Reading a nanobody interface on a Spo0A C-terminal domain

The surface this nanobody covers is mostly helical, with exposed leucines, several positively charged side chains and a few loop residues. It belongs to a Spo0A C-terminal domain-containing protein from Eubacteriales, a relative of the sporulation initiation factor.

The target sequence: MMTNKIYGLLSSLGITANYAGFFYVADAVSMAFSDTGNLLLVTKRLYPQIAKRYNTSAKNVERNIRTIINVAWENNPQLLVDLAQNPLPCKPTPSEFIAILTISLLHSESA

The starting binder, a 118-residue nanobody: QVQLQESGGGLVQAGGSLRLSCAASAALFRGNSMGWYRQAPGKERAAAAAAYADGGTDAADSVKGRFTISRDNAKNTVYLQMNSLKPEDTAVYYCAALSVSGPPRMYWGQGTQVTVSS

Modelled complex:
């Protein structure tokens, strides 16, 4: 089940369900896995839908995802580098983070 | 080898127009969504516009109504028409493609500088 794979990946980055961003990232990755075009402009294709689902604003969705990225970068930056299969000279942006997770899961499904 | 090549950047006065072009290899262009991104000095790279594989397009709110993305399938080229340019549009503009054939991957061009003077 794709949801369980997403949760496992977040857990390996040190992110737990006590963060609101846990659920926002999981939803974002799930939507992008289904339609990778969603990765090109997340503020139009992802955040509004997530904000509606959780009765919040797109700005709040982005803020909570940035918190998640900070936690992941502090806890296990090497795992993010490995998942990206590219050097990460600095903390990824929210769209880059969602893309790293989505593309990593797409690669594991084709293996 | 070069898979995405931007052109058309330069210096333009505020209120002016500029058209960026991105020539892509046929393999990278065919069936894939394409986008234009920009990175202003001291800022994160951000999406400006997207042309999806299904034919739809989107533009970021900051450029909506001023920037238009389009595709020319015969030339494997994506364009960004930029009108009513403002000094805050000054940035390096990158073409990008999201390939889903083979291992999925985001491909980036080298970037083209756009400078909007007041």
């Amino acid at each position: 089940m794709m949801t369980n794979k997403i949760y496992g990946l977040l857990s390996s980055l040190g992110i737990t369900a006590n963060y609101a961003g846990f659920f926002y990232v999981a939803d974002a990755v799930s939507m992008a896995f289904s339609d990778t075009g969603n990765l090109l402009l997340v503020t139009k294709r992802l955040y509004p839908q997530i904000a509606k689902r959780y009765n919040t604003s797109a700005k709040n969705v982005e803020r909570n995802i940035r918190t998640i990225i900070n936690v992941a970068w502090e806890n296990n930056p090497q795992l993010l580098v490995d998942l990206a299969q590219n050097p990460l000279p600095c903390k990824p942006t929210p769209s880059e983070f969602i893309a790293i997770l989505t593309i990593s899961l797409l690669h594991s499904e084709s293996a | 080898q070069v898979q995405l090549q931007e052109s058309g950047g330069g210096l333009v006065q505020a209120g002016g127009s500029l058209r960026l072009s991105c020539a892509a290899s046929a393999a990278l262009f065919r069936g894939n969504s394409m986008g234009w991104y920009r990175q202003a000095p001291g800022k994160e790279r951000a999406a400006a516009a997207a042309a999806y594989a299904d034919g739809g397009t989107d533009a970021a709110d900051s450029v909506k109504g001023r920037f238009t993305i389009s595709r020319d399938n015969a030339k494997n080229t994506v364009y960004l028409q930029m009108n009513s340019l403002k000094p805050e549009d000054t940035a390096v503009y990158y073409c990008a493609a999201l390939s889903v054939s083979g291992p999925p991957r985001m491909y980036w061009g080298q970037g083209t500088q756009v400078t909007v003077s007041s």

Numbering runs sequentially along each chain rather than by an antibody scheme. Every structure and binding verdict here is a prediction from a computed interface, with nothing measured. A script picks the mutations, all in the binder, and each design is compared with the template, meaning the best design so far.

If you tried D58H and A59Q, what would you expect for binding? A predicted decline. In the template, CDR2's Asp58 rests against the target's Lys44, while Ala59 grazes the target's Leu41 and Lys44. The new design cannot be placed reliably. Removing a negative charge beside a lysine may be the cost.

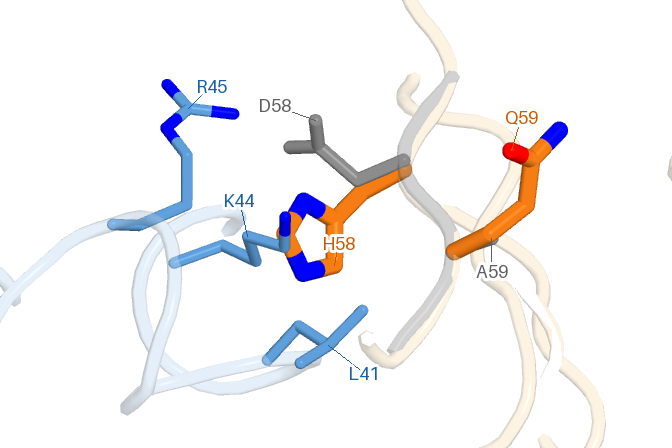
D58H and A59Q laid onto the template's pose near target Leu41, Lys44 and Arg45, with old side chains gray, new ones orange and target residues blue. Each close-up shows one of several predicted models, with close polar atoms joined by dashes; the text counts only contacts that most of the models share.

Do S33L and A50G improve predicted binding? No, they make it worse. Ser33 in CDR1 and Ala50 in CDR2 both sit against the target's Leu40, and afterward no dependable pose emerges. Leucine may crowd that spot, while glycine removes a methyl group that touches it.

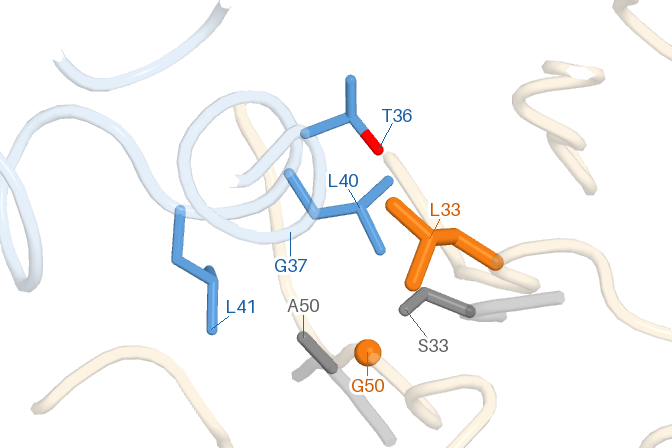
S33L and A50G with target Thr36, Gly37, Leu40 and Leu41.

Does the A50L and P103L design lose or gain predicted affinity? It loses affinity, and its position on the target becomes uncertain. Pro103 in CDR3 only brushes the target's His107. Ala50 directly meets the target's Leu40, so a leucine there may be too bulky, however compatible its chemistry.

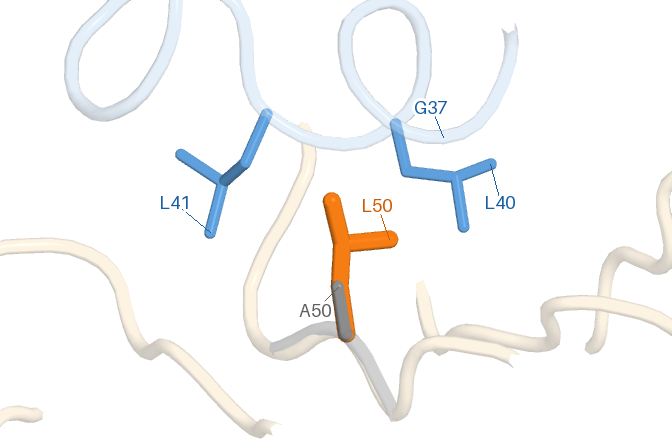
A50L laid onto the template's pose near target Gly37, Leu40 and Leu41.

Is the V100I and P104L design a predicted upgrade or downgrade? A downgrade, with no trustworthy pose. In CDR3, Val100 leans on the target's Thr36. Pro104 nestles against the target's Leu106 and His107, and its backbone hydrogen-bonds to that histidine. Proline's ring restrains the backbone, so replacing it could loosen this arrangement.

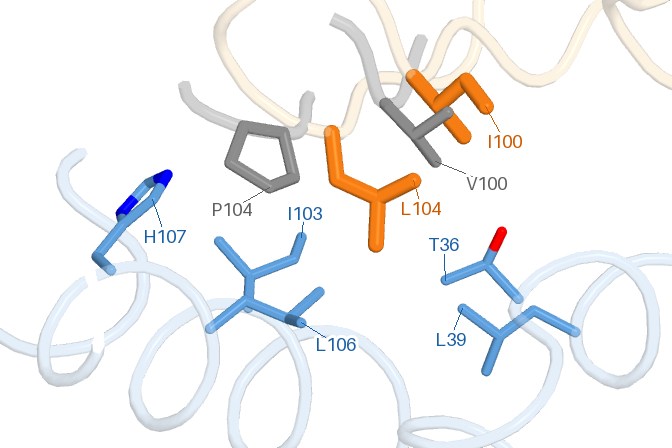
V100I and P104L with target Thr36, Leu106 and His107.

What outcome would you anticipate from V100Y and P103M? A predicted decline. These put an aromatic ring where the binder meets the target's Thr36 and a long nonpolar chain near its His107. The binding mode is unresolved, but extra hydrophobic bulk seems to offer little on this part of CDR3.

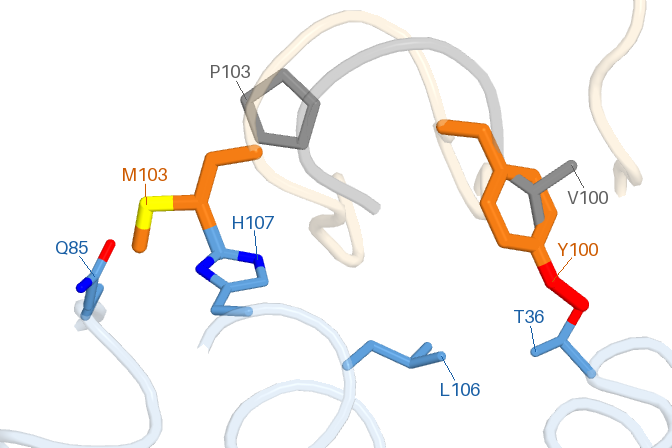
V100Y and P103M with target Thr36, Gln85 and His107.

Do V100T and P103D improve predicted binding? Yes, by a large margin, and this design becomes the template. Thr100 keeps valine's shape and its contact with the target's Thr36, while Asp103 skims the target's His107 just as proline does. The contacts shift elsewhere. The binder's Leu98 takes up the target's Leu40 as Met106 lets go of it, and the binder's Arg105 now lies against the target's Gln85, hydrogen-bonding to its backbone. Polar residues may let CDR3 settle better, though neither mutation can claim the credit alone.

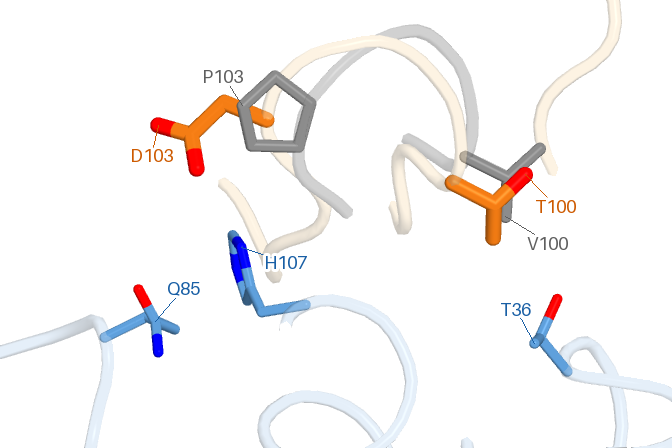
V100T and P103D with target Thr36, Gln85 and His107.

With Y52L and P104G, is affinity predicted to fall or rise? It falls sharply, and the binder has no convincing placement. CDR2's Tyr52 lies across the target's Gly37 and Arg45, a natural setting for a flat ring, since glycine leaves room and arginine offers a planar face. This design gives up both that ring and the proline beside the target's Leu106 and His107.

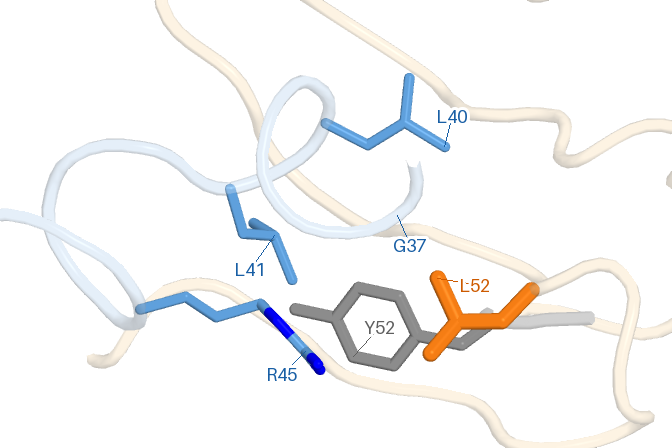
Y52L with target Gly37, Leu40, Leu41 and Arg45.

For predicted binding, is S33V with D58Y an upgrade or a downgrade? A large downgrade. Valine adds a branched side chain beside the target's Leu40, and tyrosine replaces the negative charge near its Lys44. With the pose in doubt, crowding and lost attraction are both only possibilities.

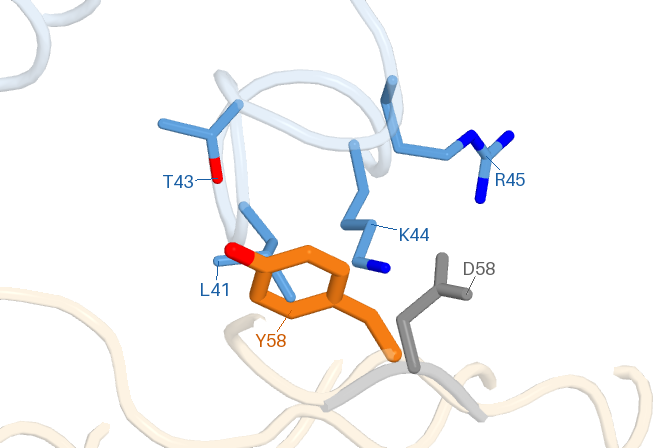
D58Y laid onto the template's pose near target Leu41, Lys44 and Arg45.

If you tried R30S and S99V, what would you expect? A predicted improvement, and both mutations join the template. Neither position 30 in CDR1 nor position 99 in CDR3 holds a lasting contact with the target, before or after. The binder's Arg105 even loses a hydrogen bond to the target's Asn86. The contacts do not explain this gain, which might come from loop shape or reduced positive charge.

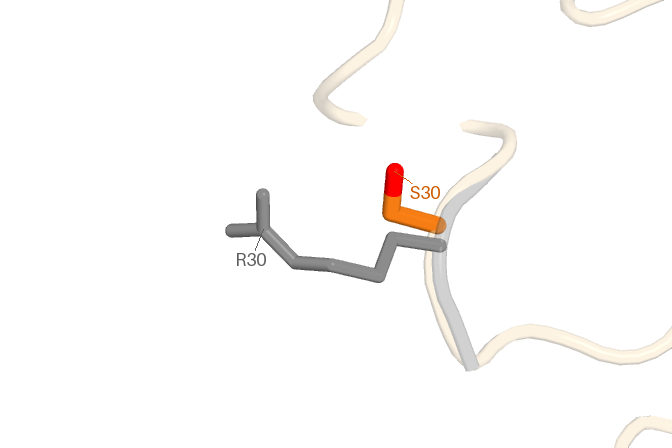
R30S, with no target residue close enough to be drawn.

Do A59N and D103E improve predicted binding? No, they are roughly neutral, and the template stays. Asn59 grazes the target's Leu41 and Lys44 as alanine does, and Glu103 keeps both the negative charge and the faint contact with the target's His107. These edge positions appear to tolerate modest changes.

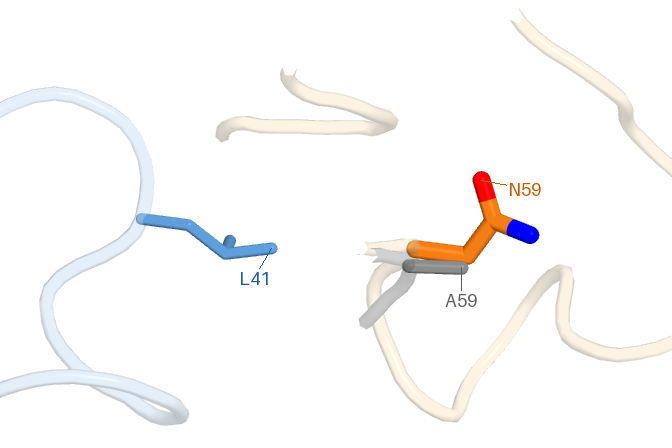
A59N with target Leu41.

Would the M34I and L98Q design lose or gain affinity? It is predicted to lose a great deal. Position 34 in CDR1 hardly reaches the target's Leu40 either way. CDR3's Leu98, however, spans the target's Thr36, Leu39 and Leu40. Gln98 lets go of Leu39, and the binder's Thr100 slips off Thr36. A polar amide is probably a poor partner for this leucine patch.

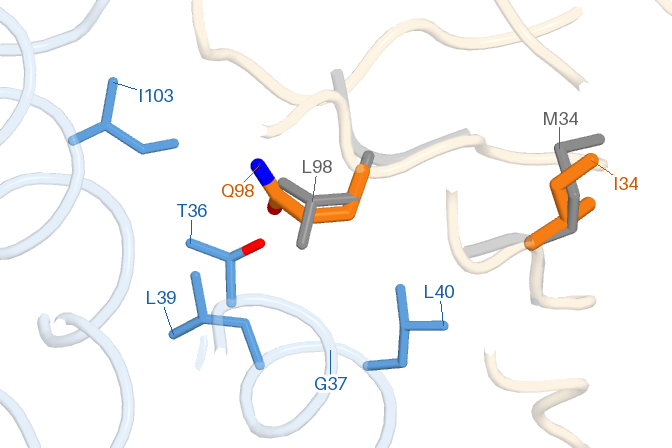
M34I and L98Q with target Thr36, Leu39 and Leu40.

Is Y52R with R105L a predicted upgrade or downgrade? A steep downgrade, with no settled pose. Arginine replaces the ring beside the target's Arg45, potentially bringing like charges together. In CDR3, leucine cannot supply a side-chain hydrogen bond to the target's Gln85 backbone as Arg105 can.

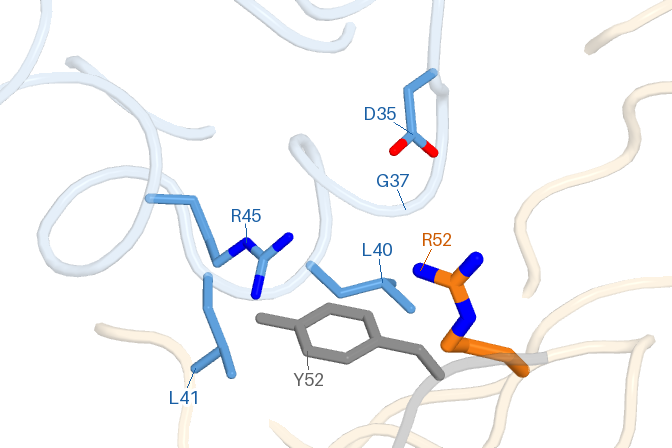
Y52R with target Asp35, Gly37 and Arg45.

What would you anticipate from Y52D and P104M? A large predicted decline, and the model cannot say where the binder sits. Aspartate might complement the target's Arg45, but it lacks tyrosine's broad surface over Gly37. Methionine stays nonpolar beside the target's Leu106, but lacks proline's rigidity. Shape may matter at either site.

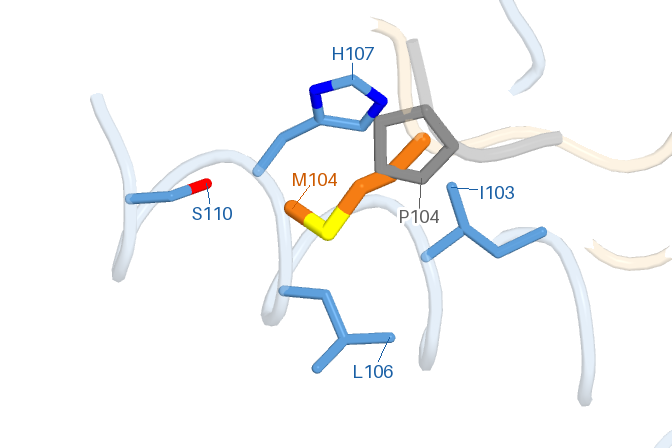
P104M with target Ile103, Leu106 and His107.

Do S33Y and L98I improve predicted binding? No, they make it much worse. Tyr33 keeps serine's contact with the target's Leu40, reaches its Thr36 and Gly37, and hydrogen-bonds to its Asp35. Ile98 touches the same residues as leucine. The binder's Tyr37 and Tyr52 gain contact with the target's Leu40, and Ala50 with its Leu41. The only loss is the binder's Pro104 resting on the target's His107, which hardly explains so large a drop.

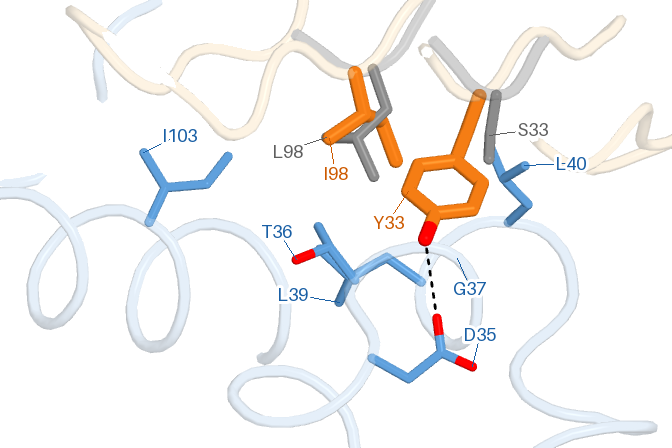
S33Y and L98I with target Asp35, Thr36, Leu39 and Leu40.

Does the S33N and Y52L design lose or gain predicted affinity? It loses affinity. Asn33 stays on the target's Leu40 and adds a hydrogen bond to its Thr36, while Leu52 keeps the target's Gly37 but no longer reaches Arg45. The binder's Asp58 gains a salt bridge with the target's Lys44, and Ala50 meets its Leu41. However, the binder's framework Tyr37 loses its hydrogen bond to the target's Leu40 backbone. The losses seem to outweigh the additions.

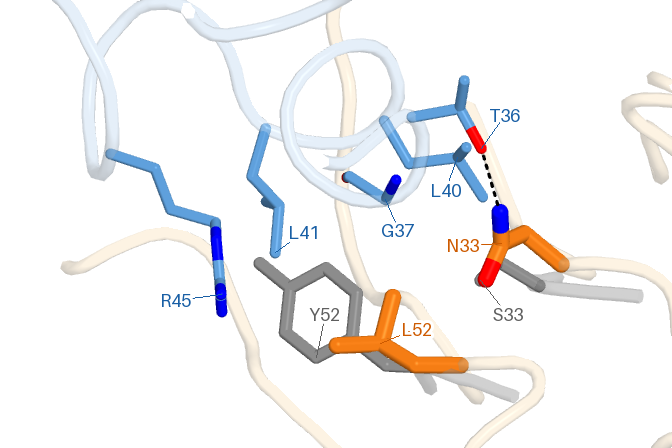
S33N and Y52L with target Thr36, Gly37, Leu40 and Arg45.

Is D58V with P104H a predicted upgrade or downgrade? A major downgrade, leaving the pose undetermined. In this template, Asp58 only skirts the target's Leu41, Lys44 and Arg45, though its charge may still help near the basic pair. Histidine trades the compact proline against the target's Leu106 and His107 for a larger polar ring.

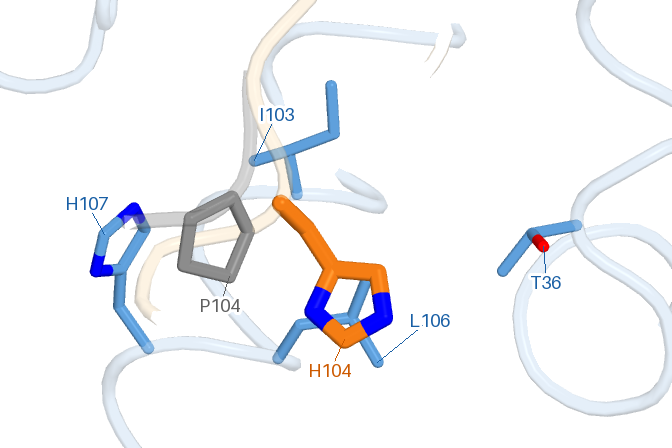
P104H laid onto the template's pose near target Ile103, Leu106 and His107.

If you tried M34G and L98I, what outcome would you expect? A large predicted decline. Gly34 remains marginal to the target's Leu40, and Ile98 retains the target's Thr36, Leu39 and Leu40. The binder's Tyr37 and Tyr52 gain contact with that Leu40, and the Pro104 backbone gains a hydrogen bond to the target's Gln85. The contacts offer no explanation. Position 34 usually points into a nanobody's core, so glycine may weaken the fold, or isoleucine's branching may fit poorly.

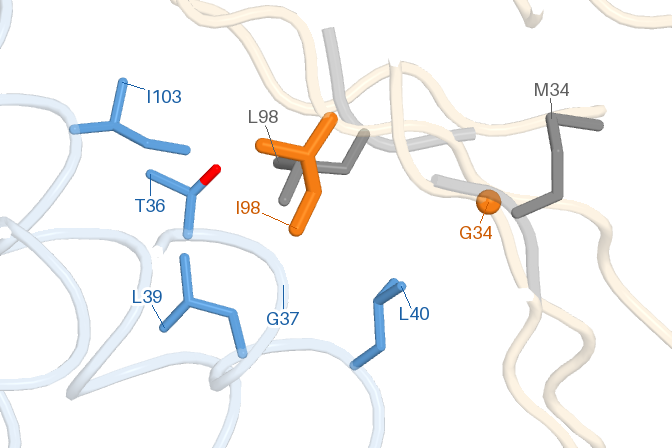
M34G and L98I with target Thr36, Leu39 and Leu40.

The best design overall carries R30S, S99V, V100T and P103D. Its modelled interface is confident, and its predicted binding is far better than the starting design's.

Its sequence: QVQLQESGGGLVQAGGSLRLSCAASAALFSGNSMGWYRQAPGKERAAAAAAYADGGTDAADSVKGRFTISRDNAKNTVYLQMNSLKPEDTAVYYCAALVTSGDPRMYWGQGTQVTVSS

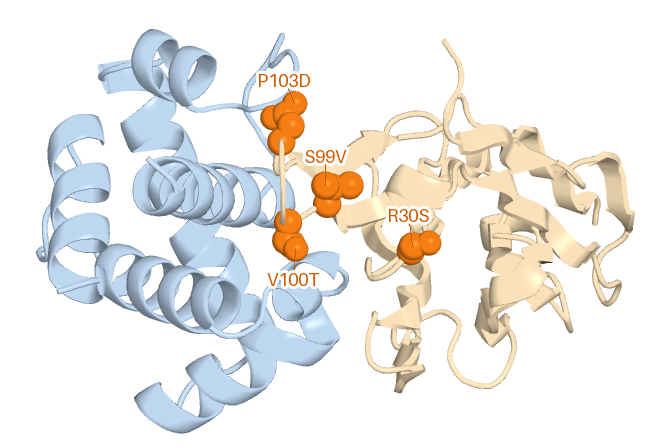
The final complex, with the target pale blue, the binder pale orange and side chains that differ from the start as orange spheres.

So what does this target want? Mutations always come in pairs here, so preferences at single positions are inferences. The predictions favor a close fit around the target's Leu40, with small Ser33 and Ala50, nonpolar Leu98, and Tyr37 hydrogen-bonding to its backbone. They also favor aromatic Tyr52 over the target's Gly37 and Arg45, and rigid Pro104 against its Leu106 and His107.

Elsewhere in CDR3, they favor a compact polar threonine at 100, an acidic residue at 103, and Arg105 reaching the target's Gln85, with the Met106 backbone bonding to its Asn86. Ser30 and Val99 are favored together, without steady target contact. The untested framework contacts include Ala47 on the target's Leu41 and salt bridges from Glu44 to its Arg66 and from Asp61 to its Lys44, which also has the binder's like-charged Lys64 nearby.

The predictions discourage enlarging Ser33, adding hydrophobic bulk at 100 or 103, and replacing Met34, Ala50, Tyr52, Asp58, Leu98 or Pro104. On this surface, extra contacts alone are no sign of stronger predicted binding.